# Mutating a minibinder against TerB

Target, the tellurite resistance protein TerB from Palleronia (possibly one domain of it): MRREIFAEAQPAPQPQRGGAPVGRMHELPEMELAAIVFLRAWCGDAGERQMIRRDLHSVLNPRDALLAEQRFATLIRLVLAQARSPIMHHHLDCACYGGHESAFAQMIAATAGRDRDEALLFAATLVVGPAAHEAVLQAEDLAPAFLALARAGRAEPVPQGATRH

Starting binder, 68 residues: MTKEEMLEKLKKRVPEKNIPTVKKLLDMYYKGELKSLIQLVRALIALKRALNPDDDDDDDDDAAAAAQ

Predicted structure:
Amino acid sequence: MRREIFAEAQPAPQPQRGGAPVGRMHELPEMELAAIVFLRAWCGDAGERQMIRRDLHSVLNPRDALLAEQRFATLIRLVLAQARSPIMHHHLDCACYGGHESAFAQMIAATAGRDRDEALLFAATLVVGPAAHEAVLQAEDLAPAFLALARAGRAEPVPQGATRH
Amino acid sequence: MTKEEMLEKLKKRVPEKNIPTVKKLLDMYYKGELKSLIQLVRALIALKRALNPDDDDDDDDDAAAAAQ
Repeated sequence: MRREIFAEAQPAPQPQRGGAPVGRMHELPEMELAAIVFLRAWCGDAGERQMIRRDLHSVLNPRDALLAEQRFATLIRLVLAQARSPIMHHHLDCACYGGHESAFAQMIAATAGRDRDEALLFAATLVVGPAAHEAVLQAEDLAPAFLALARAGRAEPVPQGATRH
Repeated sequence: MTKEEMLEKLKKRVPEKNIPTVKKLLDMYYKGELKSLIQLVRALIALKRALNPDDDDDDDDDAAAAAQ
């Protein structure tokens, strides 16, 4: 029981478990898409994390944007620290998403729909049981931000100043 | 400042023929013509599908990495 952590059994990246593709990004509802994009960007480099900050400031007032960024960072740190296995994610512009990304996105979407039981179900696939409730509580605090991001994601008309009216 | 660094990163993940359009999309994002990272990502994905509608197996293979 002791030392099982050391049998080089550190769960080497096994793309099939949480990284194997389970769907296409373009088919996702906007909130799930936003959650996956944010997960990917946060797990990327500093430039990608800065894009998260920029997006939050574009849809929230400055104070709420700062709080949302801090809450997202806290949620991700909790999930990574309490994960059942390494959290697998695709790169920012990958057209597919995997099972871990799907579970993360569905946890967030469920909290926005005020379905805590569903959110707990998905949180428990990502983190050990004692951490699942805390993850859902933190995701609930983020729901207004992700609602704003989802609304903004749909608002952009394809540009072209070819208006005539 | 990160626009040029982001372009260099995306250039590594796209065929050379797509680079001019990726650059344009990044310019649009930083100018505010694409208003969110979500819209930028959607456009990048749509670009890959439009330019190679029958060739999408590359996306399936490279992506998953363990978060740290």

The binder has three helices and a tail rich in aspartate and alanine. Helix 3 lies on a hydrophobic patch formed by target L33, A34, V37 and L92. Helices 1 and 2 meet target E48, M51 and R54, while helices 1 and 3 both reach target D93. The tail runs along the target loop from I87 to H90.

All structures and binding outcomes here come from computation, and none from experiment. Each design mutates the incumbent, the best binder so far, and is compared with it. Mutations always refer to the binder.

## Charged contacts on the helices

Design 1, R13A with Y30F, scores far below the starting binder. In helix 1, R13 rests on target H91 and forms a salt bridge with D93, which alanine cannot do. Y30 in helix 2 packs against target M51 and loses only its hydroxyl. The variant has no reliable pose, so the lost charge pair is only a plausible cause.

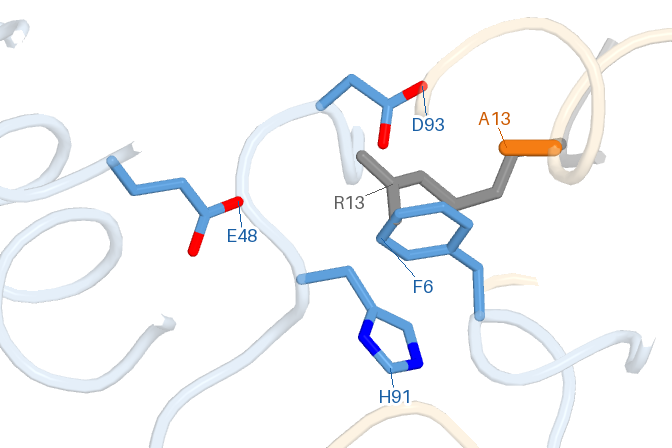
R13A near target H91 and D93, with the old side chain gray, the new one orange and target residues blue. The close-ups each come from a single predicted structure, whose polar contacts are dashed; the description keeps to bonds found in a majority of the models.

Design 2 combines K9Q, R42Y, D59L and A63V for a large predicted loss. Binder K9 pairs with target D45 and E48, and binder R42 with target E30, whereas the two tail positions contribute little contact. The model cannot place the variant confidently, perhaps because both positive charges facing these acids are gone.

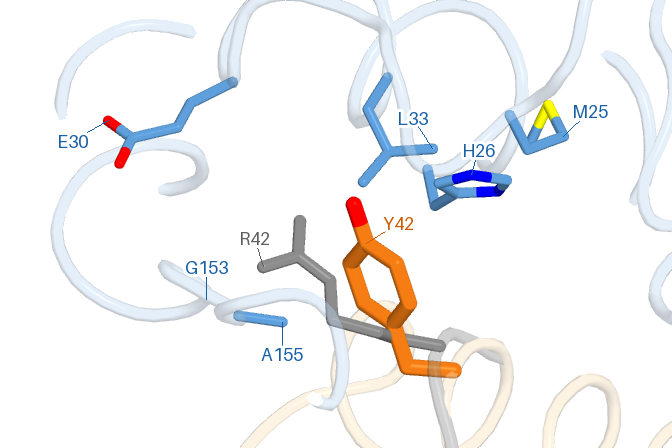
R42Y among target H26, E30, L33 and G153.

## Helix 3 and the tail

Design 3 makes Q39L, I45V, R49Y and A65H, and is predicted to bind more tightly. In helix 3, L39 gives up a hydrogen bond to target A152 but stays against G153. The smaller V45 keeps target M25 and A95 while leaving C94, and Y49 covers target R24 as well as H26. Tail residue H65 retains the backbone bond to target H89 and adds packing and a hydrogen bond with H91. Binder R42 trades its salt bridge for a bond to the target G153 backbone. The added ring contacts may help, though no mutation is tested alone. All four carry forward.

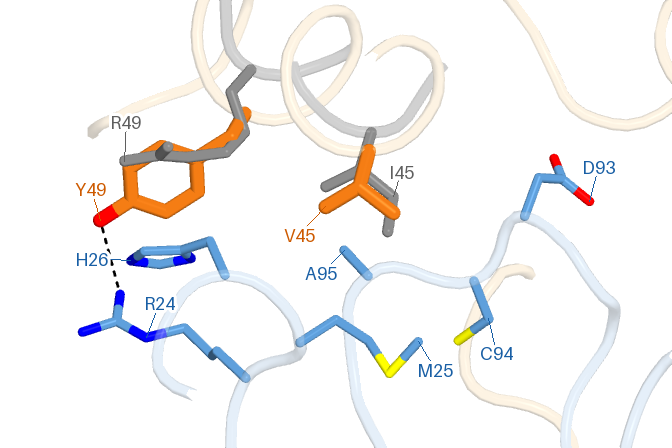
I45V and R49Y beside target R24, M25, H26 and A95.

With V45P and D61Y in design 4, the modelled interaction gets much weaker. No dependable pose emerges. Tail residue D61 only grazes target C94, but V45 sits on target M25 and A95 from within helix 3. Proline lacks the amide hydrogen a helix needs and probably distorts this segment.

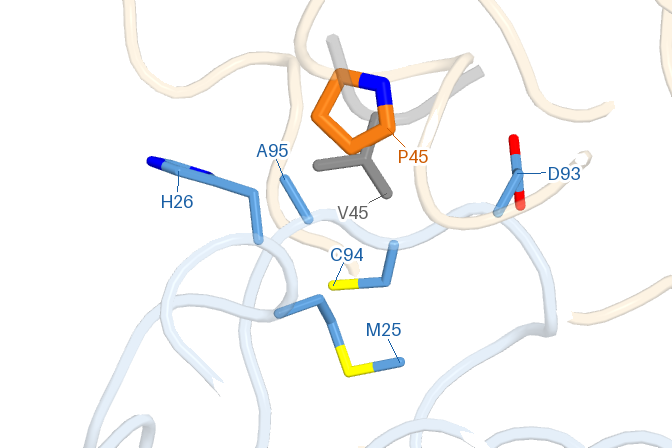
V45P facing target M25, C94 and A95.

Design 5, L44P with K48R, is predicted to bind far worse. Both helix 3 positions meet target D93: L44 packs against it, and K48 supplies a salt bridge and a hydrogen bond to its backbone. Arginine preserves the charge, which makes the helix-breaking proline the likelier reason that placement becomes uncertain.

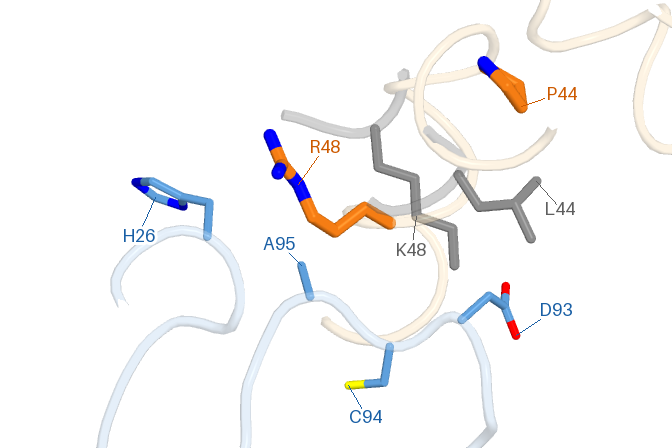
K48R and L44P near target D93 and A95, with the variant laid onto the earlier pose.

R13L and A67P put design 6 far below the incumbent, without a trustworthy pose. Leucine cannot replace the R13 salt bridge to target D93. In the tail, A67 nestles among target C43, L80 and I87 and shares a backbone hydrogen bond with I87, an arrangement proline could disrupt. Either mutation might suffice.

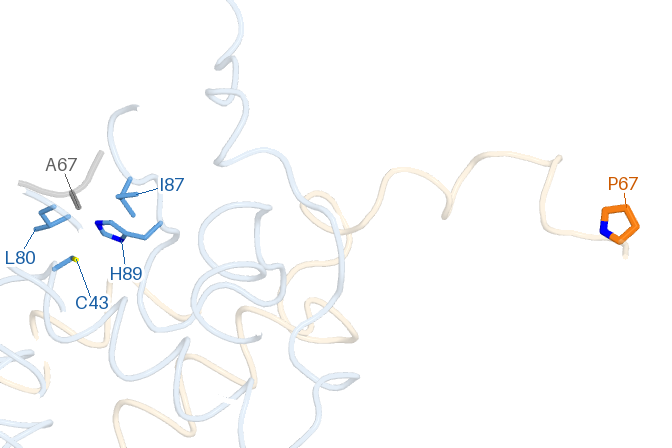
A67P near target C43, L80 and I87, with the variant laid onto the earlier pose.

Design 7 carries Y29S, K35Q, V41A and K48N, and is predicted to bind much more weakly. Binder Y29 covers target M51 and R54, and binder V41 touches target V37 and L92, so both replacements remove packing surface. N48 lacks the charge for target D93, while loop residue K35 has little contact to lose. With no credible pose, these effects cannot be separated.

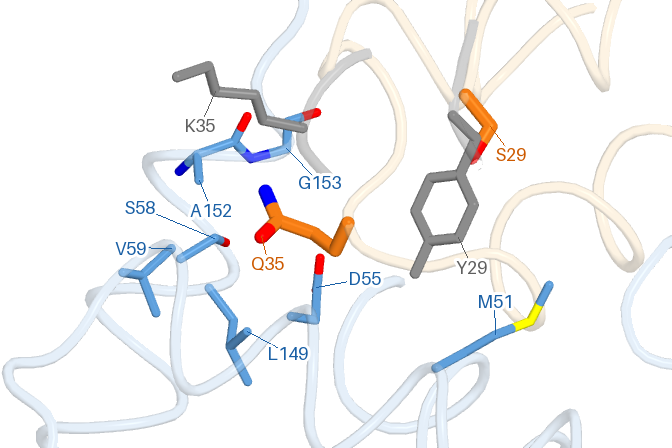
K35Q and Y29S near target M51, D55 and S58, with the variant laid onto the earlier pose.

## The loops flanking helix 3

For design 8, R13K with S36G, the predicted loss is large and the pose unresolved. Lysine keeps the charge facing target D93 but lacks arginine's flat, multiply bonding tip. S36, just before helix 3, lies against target A152, and glycine may loosen that turn. Keeping a positive charge at position 13 is not enough for this pair.

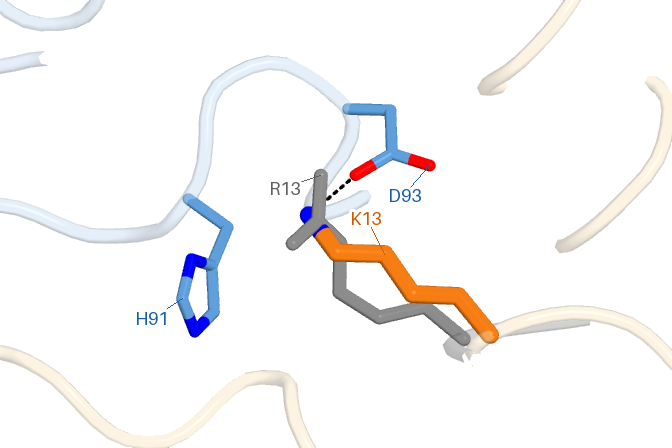
R13K beside target H91 and D93.

Design 9, N18L with D55G, scores above the incumbent and replaces it. Position 18 in helix 2 has no persistent target contact before or after. Binder D55, in the tail, has none either, and the glycine only brushes target R24. The contacts do not explain the gain; an effect on the binder's own shape or flexibility is possible.

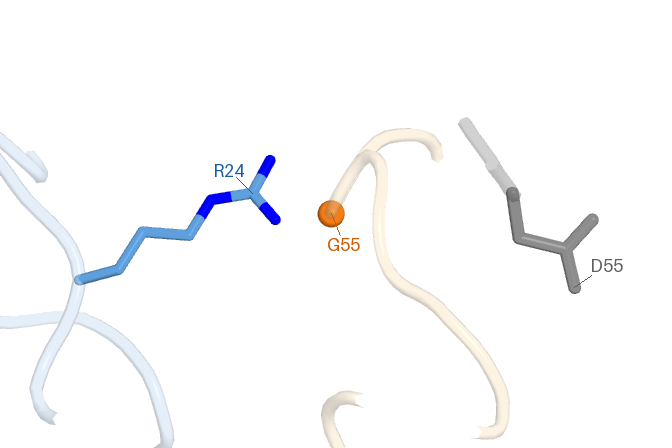
D55G near target R24, with the old binder laid onto the new pose.

Y29F and S36Q, in design 10, make the modelled interaction far weaker. Phenylalanine keeps the ring that lies on target M51 and R54 but drops the hydroxyl. Glutamine puts a longer side chain where serine skims target D55, A152 and G153. Crowding or lost polarity could be responsible, but no reliable pose is available to tell.

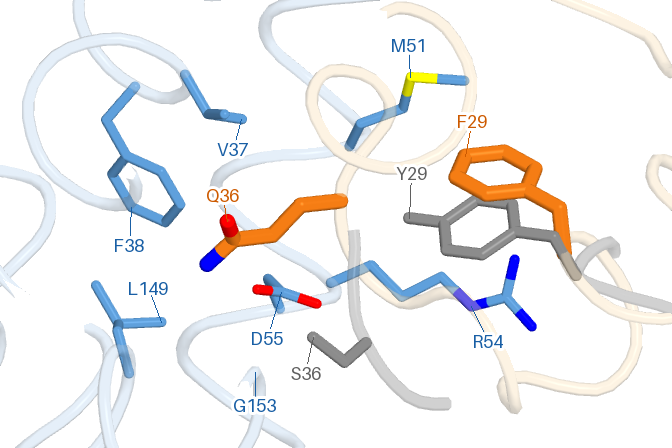
Y29F and S36Q near target M51, R54, D55 and G153, with the variant laid onto the earlier pose.

## The hydrophobic patch and its surroundings

Design 11, V41L with A67L, is predicted to bind far worse. Both leucines keep the old contacts, with L41 also reaching target D93 and L67 reaching target H89. Elsewhere, binder I38 and R42 lose their hold on target G153, and R42 bonds to the target L28 backbone. The added bulk may disturb a snug fit, so more contact need not be better contact.

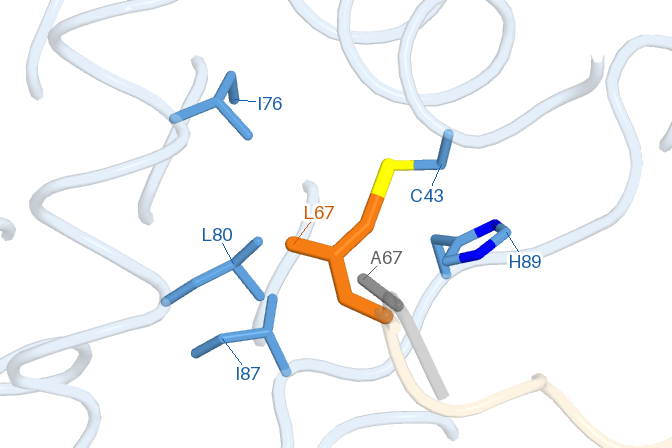
A67L among target C43, L80, I87 and H89.

Design 12 introduces L37K, L39Q, G55E and Q68M, and scores far below the incumbent. The model finds no convincing placement. L37, at the start of helix 3, packs on target V37 and M51, where a lysine charge would probably be costly to bury. The other mutations restore glutamine near target G153 and alter tail positions with only marginal contact.

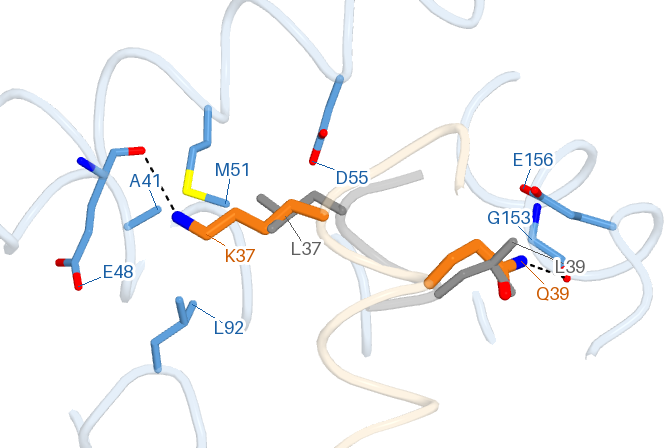
L37K and L39Q near target M51, D55, L92 and G153.

A large predicted loss follows K31Y and N52F in design 13, which also lacks a dependable pose. Binder K31 in helix 2 hardly meets target R54, and N52, just past helix 3, hardly meets target R24. Such faint contacts do not account for the result.

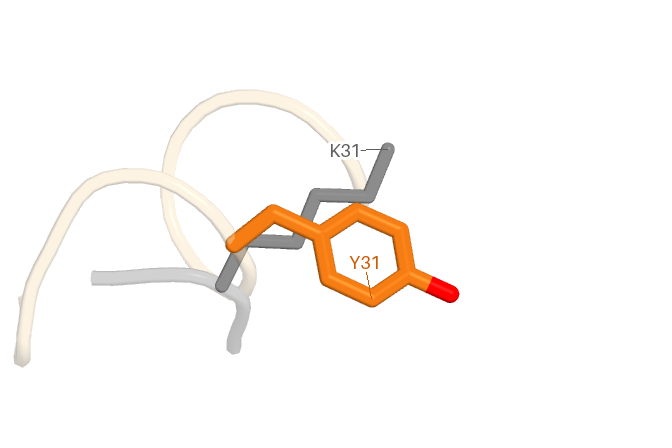
K31Y, with the variant laid onto the earlier pose and no target residue close enough to draw.

Design 14 pairs I38H with L44R and is predicted to bind much more weakly. Binder I38 sits among target L33, A34, V37, F38 and G153, a nonpolar setting that seems ill suited to histidine. R44 might have paired with target D93, but the pose is too uncertain to show any such benefit.

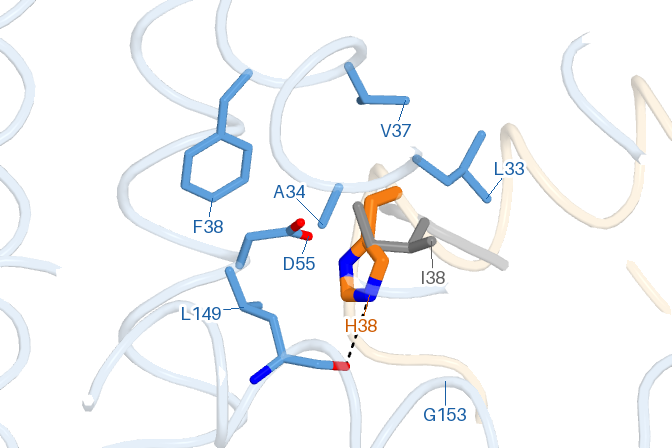
I38H among target L33, A34, V37 and F38.

In design 15, R13N and A67S leave the modelled interaction much weaker. N13 scarcely reaches target H91 and D93, and the salt bridge disappears. S67 adds a hydrogen bond to the target I87 backbone but stops packing on C43 and I87, while binder D62 loses target H90 and C94. The new bond apparently cannot repay these losses.

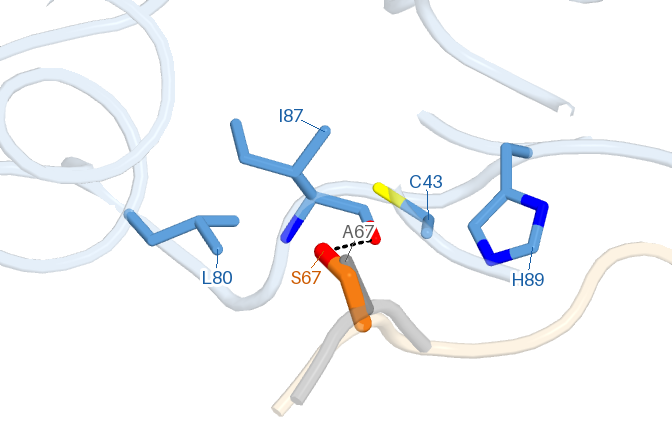
A67S beside target C43, L80 and I87.

## The entry to helix 3 and the tail backbone

Design 16, S36T with L44I, brings a predicted gain and becomes the incumbent. T36 settles against target D55, which serine only skimmed, while I44 draws back from target D93. Binder R13 now packs on target D93, L37 on target L92 and K48 on target A95, although other contacts lapse, including the H65 hydrogen bond to target H91. Threonine can cap a helix as serine does, so its extra methyl may improve the fit without upsetting the turn. The two mutations share the credit.

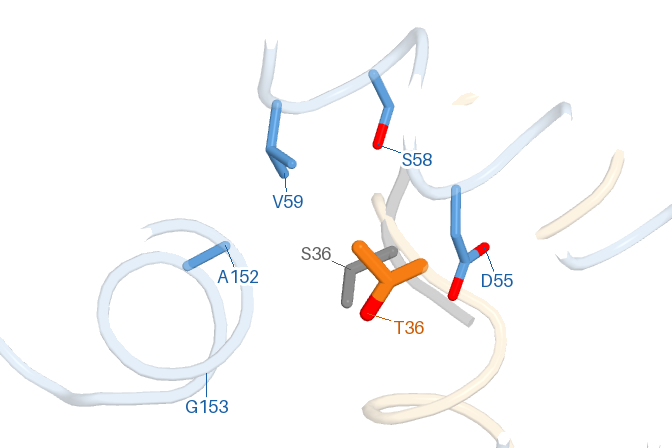
S36T near target D55, S58 and A152.

With K35Q and A67V, design 17 scores far below the incumbent. Q35 still hydrogen bonds to target S58 but no longer packs on it. V67 keeps alanine's contacts and adds target H89, while binder D61 loses its backbone bond to target H91. As with leucine, the larger residue at 67 may displace the tail, though K35Q also accompanied an earlier loss.

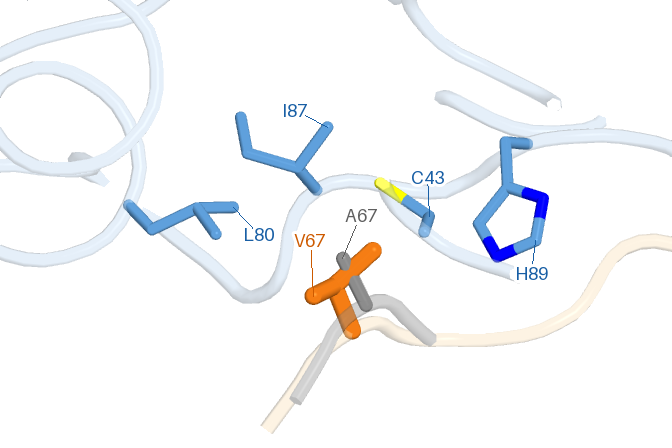
A67V among target C43, L80, I87 and H89.

Design 18 makes Y29L, L37G, D61E and A64S, and is predicted to bind worse. The pose shifts. L29 leaves target M51 and just grazes R54, and G37 keeps its backbone bond to target D55 but loses all its packing. In the tail, E61 releases target H91, and S64 only brushes target G19, M88 and H90. Thinner packing probably explains the loss, although its being milder than the earlier losses is unexplained.

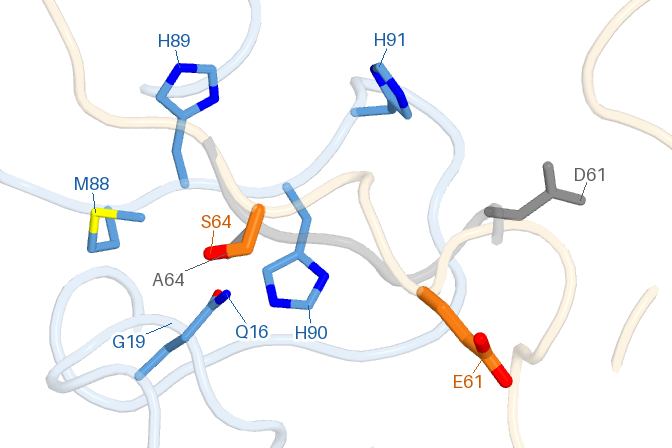
A64S and D61E near target G19, M88, H90 and H91.

Design 19, I38V with H65Y, is predicted to bind better, and both mutations are kept. V38 gives up target L149 but holds L33, A34, V37 and F38, and gains a backbone hydrogen bond to target D55. Y65 preserves the backbone bond to target H89 and lays its ring along H89, H90 and H91. Binder L39 also reaches target E156. A closer-seated helix and broader ring packing could each contribute.

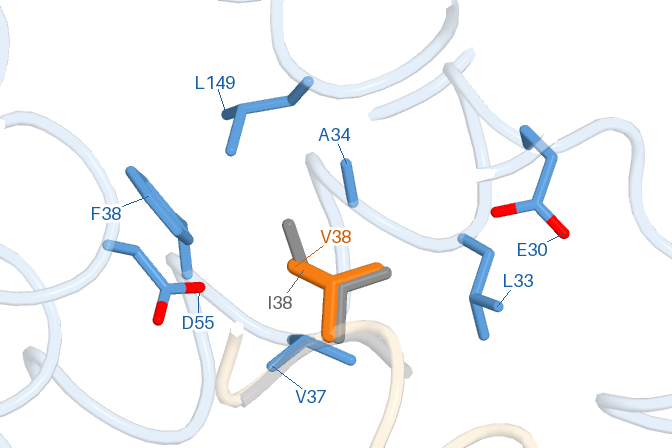
I38V among target L33, A34, V37, F38 and D55.

## The whole interface

Design 19 is the best overall, scoring far above the start with a confidently predicted interface. It carries N18L, S36T, I38V, Q39L, L44I, I45V, R49Y, D55G and A65Y.

Final binder: MTKEEMLEKLKKRVPEKLIPTVKKLLDMYYKGELKTLVLLVRAIVALKYALNPDGDDDDDDDAAYAAQ

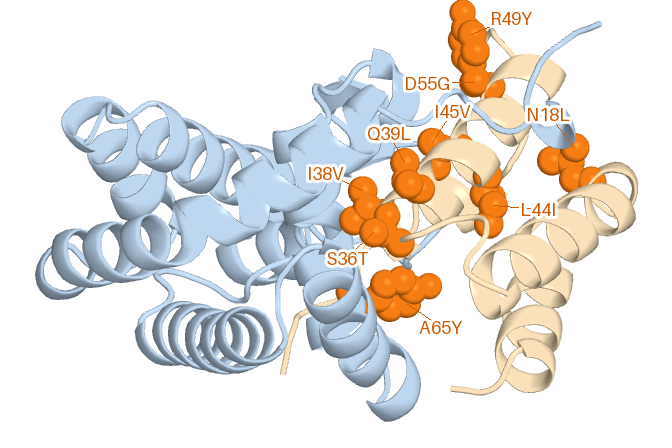
The final complex, with the target pale blue, the binder pale orange and side chains that differ from the start as orange spheres.

Every design changes several residues, so preferences at single positions are inferences. The predictions favor a helix 3 with modest aliphatic side chains: binder L37, V38 and V41 on the patch around target V37, and V45 on target M25 and A95. Threonine at 36 suits the entry to this helix. Around that core, they favor positive residues facing target acids, with binder K9 at D45 and E48, R13 and K48 at D93, and R42 at E30.

Tyrosines suit the edges in these models: binder Y29 on target M51 and R54, Y49 on target R24 and H26, and Y65 along target H89 to H91. The tail should keep its backbone bonds to target I87 and H89, with alanine at 67 beside target C43 and L80.

The predictions argue against proline in helix 3, charged or polar residues at 37 and 38, and a larger or smaller residue at 41. Every design that replaces binder R13, Y29, K48 or A67 also scores below its incumbent, even when the substitution is conservative or adds contacts.